Designing a minibinder for a Streptococcus phage-domain protein

The target is a conserved phage C-terminal domain-containing protein from Streptococcus, possibly just one domain of it.

Target sequence: NTVLELEKVQTNKIDINDTDNNNIKSICQEVITYLNQVTKKNFNKNTASHHKYIKARLKEGYELKDFKHVVNVMAATWMGTDYERYLQPQTLFGNKFDSYLNRSIPKNIRSFASAVDERLGF

Starting minibinder: SEKEIAKRILEKLKKVVGDSSDELKEYKKMLDNEDNDEDLAIVIIYNVAKRFAKAMSGGSGSPEAELLKKIIAKAMQ

Predicted structure:
């Protein structure tokens, strides 16, 4: 039973490491997919350079929800403007990530959804 | 919830801008995802309406489209 217990610990350690690596890869893929869906772009979800920026932020302690917040805020701010071209992984998830994370969706954009709801016959 | 309001607004915008069922299905799936924040609802509605207003600069005539264009123009000031 002692030998069996050691095999379980070693197997669990290996499984944990594989799960962590797969989880990190899955998070990176989900972030890029989310960016594409929100902005209607076609960044390859498996590209190592895109993953590099996301992995760096994950190492710093940021979570999936933080990446989605940055995408939401900056898409609201930049889509339909000349700055739309900057909606890319390097820009969003690079060295200014924390700055973007601390922004909020502008008030005029938030009130727009309410105005549409009221005016379109709800 | 803001997500439920957004889904209702998307159905109204579909009637105004015409049927784009694959796009609406994708947005609905994103809104139904519990891991996606309520802010997503606002982003989707604003961006879809803004793209529609740009396209309508080419001459759409429906009263609902013109009203939406005015609301968008005010929001962008």
């Amino acid at each position: 039973n002692t030998v069996l217990e050691l095999e379980k610990v070693q197997t669990n350690k290996i499984d944990i490491n594989d799960t962590d690596n797969n989880n990190i890869k899955s998070i990176c893929q989900e972030v890029i997919t989310y960016l594409n869906q929100v902005t209607k772009k076609n960044f390859n979800k498996n590209t190592a350079s895109h993953h590099k920026y996301i992995k760096a932020r994950l190492k710093e302690g940021y979570e999936l929800k933080d990446f989605k917040h940055v995408v939401n805020v900056m898409a609201a701010t930049w889509m339909g403007t000349d700055y739309e071209r900057y909606l890319q992984p390097q820009t969003l998830f690079g060295n200014k990530f924390d700055s973007y994370l601390n922004r909020s969706i502008p008030k005029n954009i938030r009130s727009f959804a309410s105005a549409v709801d009221e005016r379109l016959g709800f | 919830s803001e997500k439920e309001i957004a889904k209702r607004i998307l159905e109204k915008l579909k009637k105004v801008v015409g049927d784009s069922s694959d796009e609406l299905k994708e947005y609905k799936k994103m809104l139904d995802n519990e891991d996606n924040d309520e802010d997503l609802a606002i982003v989707i509605i604003y961006n879809v309406a803004k793209r529609f207003a740009k396209a309508m600069s080419g001459g759409s005539g429906s009263p609902e489209a013109e009203l939406l264009k005015k609301i968008i123009a005010k929001a962008m000031q």

All structures and binding effects here are computed, and none has been tested experimentally.

The first variant is Met30His/Tyr46Leu/Lys54His. Binder Met30 lies against target Tyr34, Gln37 and Val38, Tyr46 meets target Ile109 and Phe112, and Lys54 has no lasting contact. Predicted binding is weaker than for the starting design, which remains the parent. Leu46 keeps both partners and adds target Ala76, while His30 hydrogen-bonds to Gln37 but leaves Tyr34 and Val38. Losing that nonpolar cover may contribute.

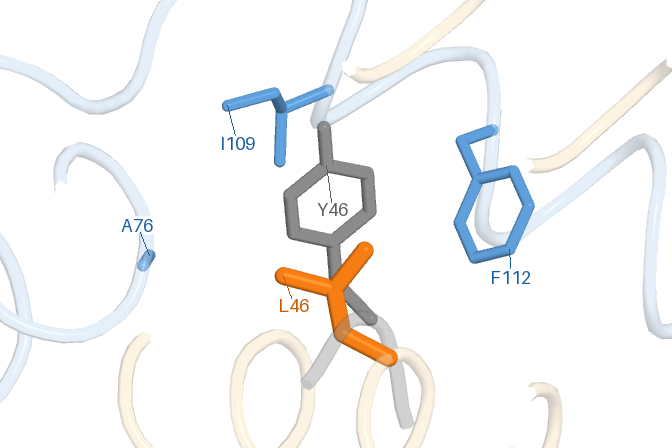
Tyr46Leu beside target Ala76, Ile109 and Phe112, with the old side chain gray, the new one orange and target residues blue. In every panel, a dashed line is a polar contact in that particular model; the discussion ignores those that don't recur across predictions.

Ile45Glu changes a residue in binder helix 3 that rests on target Phe112 and Ala113. The variant ranks lower. Glu45 keeps only Ala113, and a carboxylate is probably a poor substitute for hydrocarbon beside an aromatic ring.

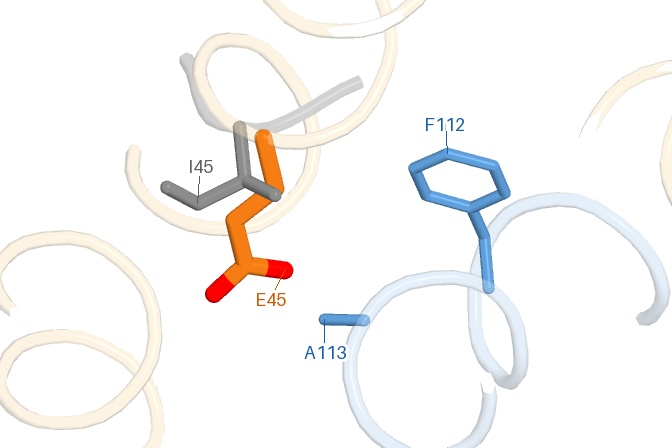
Ile45Glu with target Phe112 and Ala113.

Asn47Ser shortens a helix 3 side chain that touches target Met79. Predicted binding is essentially unchanged, and the parent keeps Asn47. Serine still reaches Met79, so the amide seems dispensable.

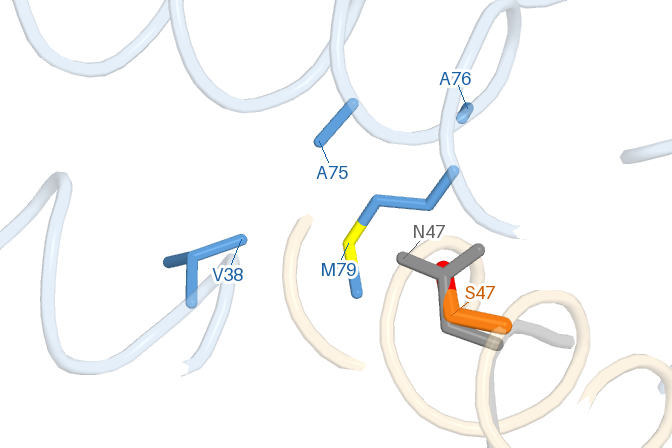
Asn47Ser with target Val38, Ala75, Ala76 and Met79.

Lys74Glu reverses a charge in helix 4, where the lysine has no regular target partner. The modelled interaction gets stronger, and this variant becomes the parent. Glu74 forms a salt bridge with target Arg119, so the gain likely comes from offering that arginine an opposite charge.

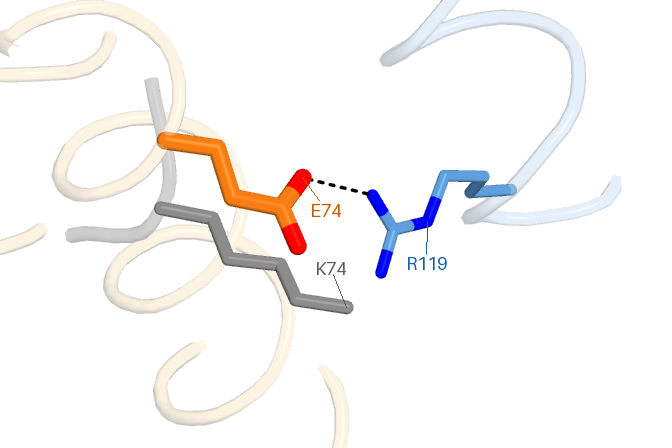
Lys74Glu with target Arg119.

In Lys12Arg/Asn47Thr/Arg51Lys, the original residues touch target Phe122, Met79 and, faintly, Lys40, respectively. The predicted effect is negative. Arg12 adds a salt bridge to target Asp117 and Thr47 retains Met79, but binder Ile9 loses Phe122 and Ile45 loses target Phe112. The lost packing may outweigh the new charge pair.

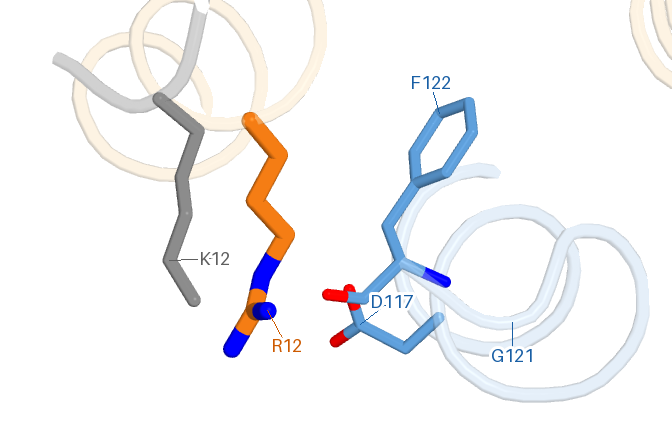
Lys12Arg with target Asp117, Gly121 and Phe122.

Asn36Val/Lys50Glu/Glu74Asn replaces residues that hydrogen-bond to target Lys68, hydrogen-bond to the backbone of target Met79 and pair with target Arg119, respectively. This variant ranks far lower. Its placement on the target is too uncertain to read contacts from, though none of the new side chains is suited to repeating the old interaction.

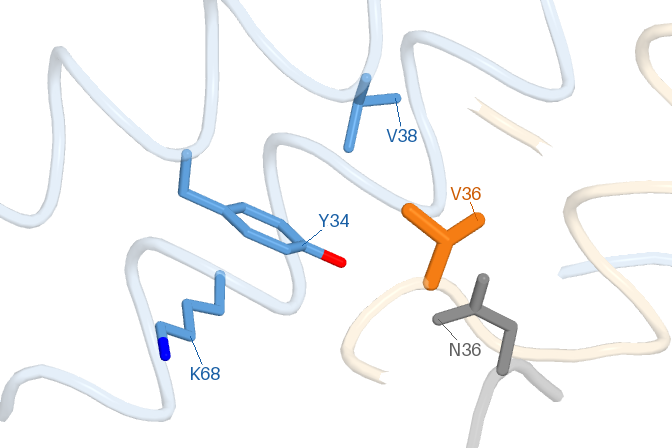
Asn36Val with target Tyr34, Val38 and Lys68.

Glu34Asn alters the binder loop before helix 3, at a residue with no consistent target contact. Predicted binding is much weaker. Asn34 takes up a hydrogen bond to target Lys68, while binder Asn36 loses its own and Ile9 leaves target Phe122. The loop may rearrange or miss its negative charge, but the contacts hardly explain so large a drop.

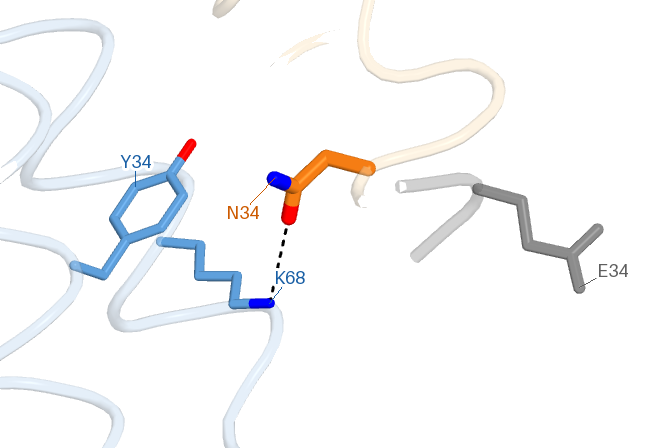
Glu34Asn with target Tyr34 and Lys68.

Ile42Gln/Val43Gly/Tyr46Trp changes the middle of helix 3. Ile42 sits against target Ile105, Ile109 and Arg110, Val43 against target Asn72, and Tyr46 against target Ile109 and Phe112. The modelled interaction gets much weaker. No reliable binding arrangement emerges; added polarity, a helix-loosening glycine and a bulkier ring could each be responsible.

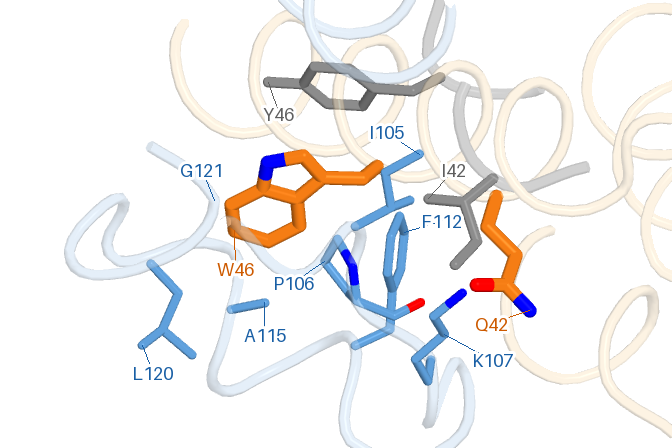
Ile42Gln and Tyr46Trp with target residues including Ile105, Phe112 and Leu120.

Ile42Met/Leu68Ile/Gln77Glu changes the same Ile42, along with Leu68, which grazes target Val116 and Leu120, and Gln77, which grazes target Asn108. The predicted effect is strongly negative. Met42 touches target Arg110 and Ala113 but neither Ile105 nor Ile109, and hydrogen bonds from binder Glu26 and Asn36 disappear. Isoleucine's branched shape may fit better, although the changes are not tested separately.

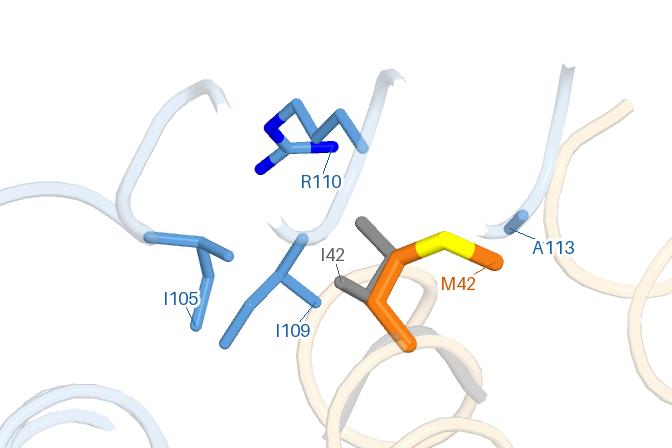
Ile42Met with target Ile105, Ile109, Arg110 and Ala113.

Ile9Val/Glu26Asp/Ile71Met spans helices 1, 2 and 4. Ile9 contacts target Ala113, Val116, Asp117 and Phe122, Glu26 hydrogen-bonds to target Gln37, and Ile71 meets target Phe112, Ala115, Val116 and Arg119. The variant ranks higher and is the new parent. Met71 keeps the same partners, Val9 retains Val116 and Asp117, and Asp26 only brushes target Lys40. Binder Lys12 gains a salt bridge and a backbone hydrogen bond with Asp117, suggesting that helix 1 settles more favorably, though no single change can be credited.

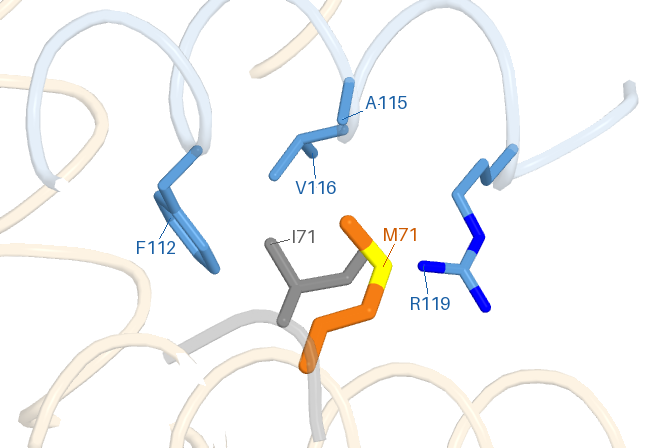
Ile71Met with target Phe112, Ala115, Val116 and Arg119.

Leu68Ala trims a helix 4 residue now in marginal contact with target Phe112. Predicted binding weakens. Ala68 just reaches target Leu120, and binder Val9 loses target Val116. Leucine may support the residues around it more than it grips the target.

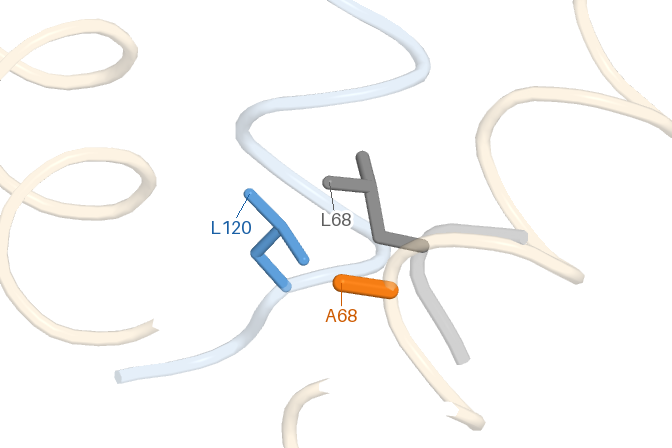
Leu68Ala with target Leu120, the old binder overlaid on the new pose.

Lys12His replaces the lysine that pairs with target Asp117, hydrogen-bonds to the backbone of Asp117 and Leu120, and touches Phe122. The modelled interaction gets weaker. Of these partners, His12 retains only Phe122, and binder Ile45 loses target Phe112. Shorter and mostly uncharged, histidine probably cannot sustain the polar network.

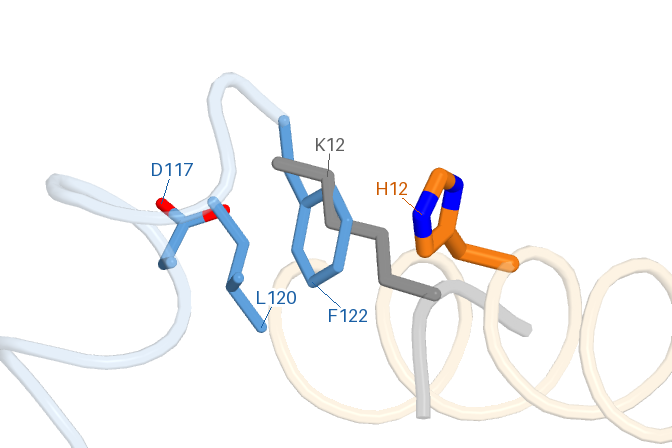
Lys12His with target Asp117, Leu120 and Phe122.

In Arg8His/Glu23Trp/Tyr46Ile, the starting points are Arg8's salt bridge to target Asp117, Glu23's contact with target Lys40, and Tyr46's with target Ile109 and Phe112. The combination ranks lower. All keep their partners, but His8 offers only a hydrogen bond, binder Leu40 leaves target Tyr34, and Ile45 leaves Phe112. Any of these losses could matter.

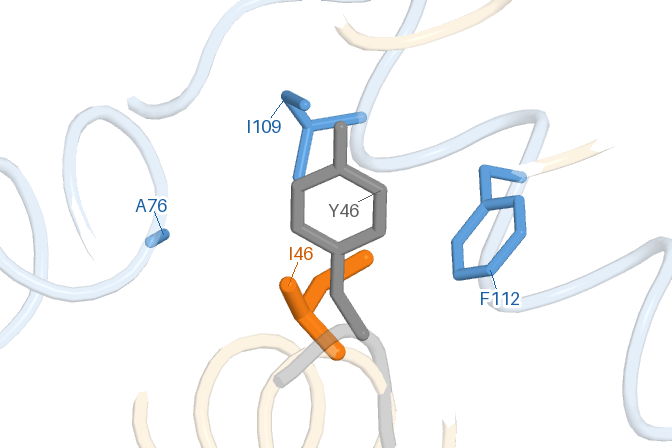
Tyr46Ile with target Ala76, Ile109 and Phe112.

Asn36Asp/Leu40Ile/Met71Leu alters the binder's hydrogen bond to target Lys68, its contact with target Tyr34, and its packing along target Phe112, Ala115, Val116 and Arg119. Predicted binding is far weaker. Leu71 preserves methionine's partners, but Ile40 shifts to target Val38, and Asp36 finds no stable partner despite a charge that might suit Lys68. The region around the loop is therefore the likelier source of the drop.

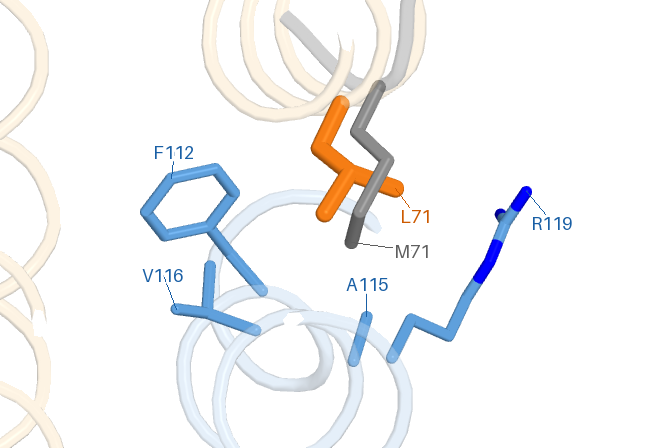
Met71Leu with target Phe112, Ala115, Val116 and Arg119.

Arg8Asn/Asn36Trp/Met71Val revisits Arg8's pairing with target Asp117, Asn36's bond to target Lys68 and the same Met71 packing. The predicted effect is markedly negative. Asn8 scarcely reaches Asp117, Trp36 has no persistent contact, and Val71 trades target Phe112 and Ala115 for Leu120. Binder Ala75 also loses its backbone hydrogen bond to target Asn108, so the cost is probably shared.

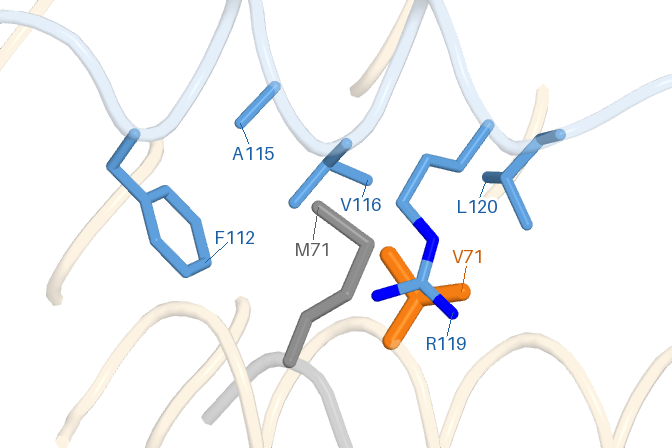
Met71Val with target Phe112, Ala115, Val116, Arg119 and Leu120.

Leu40Thr/Leu67Glu/Ile72Val changes hydrophobic residues that rest on target Tyr34, Arg119 and Phe112, respectively. Predicted binding is stronger, and these changes carry forward. Thr40 adds a hydrogen bond to Tyr34, Glu67 forms a salt bridge with Arg119, and Val72 stays on Phe112. Binder Asp26 also pairs with target Lys40. Matching polar groups while preserving packing plausibly explains the combined gain.

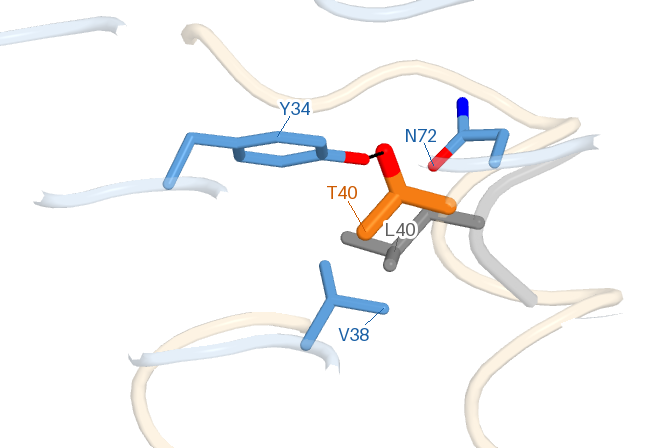
Leu40Thr with target Tyr34, Val38 and Asn72.

Glu2Met changes a residue near the binder's N-terminus that lightly touches target Arg110. The variant ranks lower and is set aside. Met2 only skims target Arg110, Ala113 and Ser114, and binder Val9 loses Ala113. Such loose contact may not repay removing a negative charge near arginine.

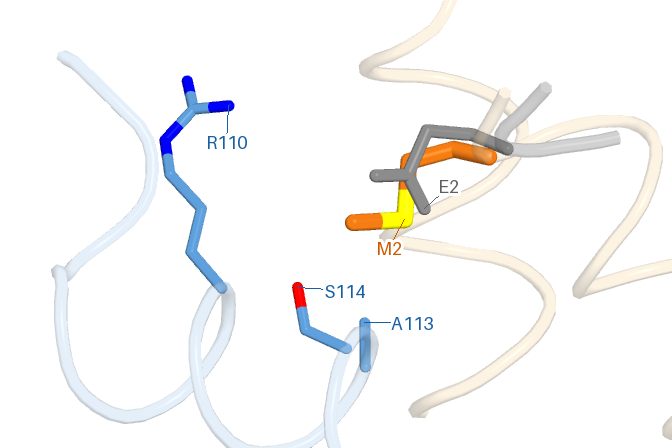
Glu2Met with target Arg110, Ala113 and Ser114.

The best design is the Leu40Thr/Leu67Glu/Ile72Val variant, which also inherits Lys74Glu and Ile9Val/Glu26Asp/Ile71Met. It ranks far higher than the starting design, and its interface is modelled with confidence.

Final sequence: SEKEIAKRVLEKLKKVVGDSSDELKDYKKMLDNEDNDEDTAIVIIYNVAKRFAKAMSGGSGSPEAEELKKMVAEAMQ

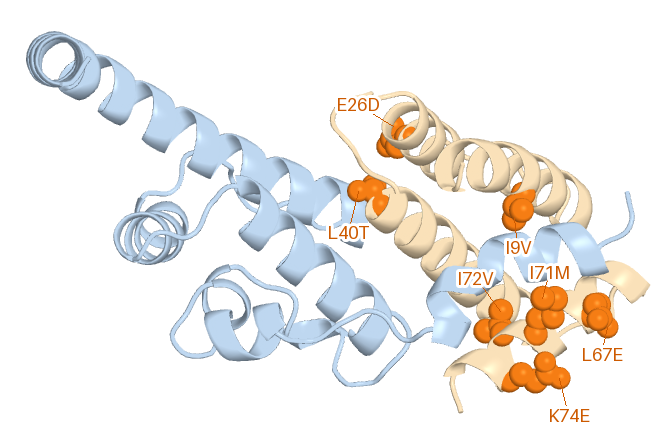
The final complex, with the target pale blue, the binder pale orange and side chains that differ from the start as orange spheres.

The predictions favor a nonpolar center over target Ile109, Phe112, Ala113 and Val116, supplied by binder Val9, Ile42, Ile45, Tyr46, Ala49, Met71, Val72 and Ala75. Binder Met30 covers target Tyr34 and Val38, with Thr40 adding a hydrogen bond to the tyrosine. Around this packing, they favor complementary charges: binder Arg8 and Lys12 for target Asp117, Asp26 for Lys40, Asp39 for Arg110, and acidic residues at positions 67 and 74 near Arg119, with Glu67 making the final salt bridge. Binder Lys50 hydrogen-bonds to the target backbone, while position 47 tolerates serine.

The predictions disfavor glutamate at binder position 45, histidine at 12, alanine at 68 and methionine at 2. They also argue for keeping Ile42 and the loop's Glu34 and Asn36, although the loop has no clear contact in the final model. Every variant altering one of these ranks far lower, but only Glu34 is tested alone.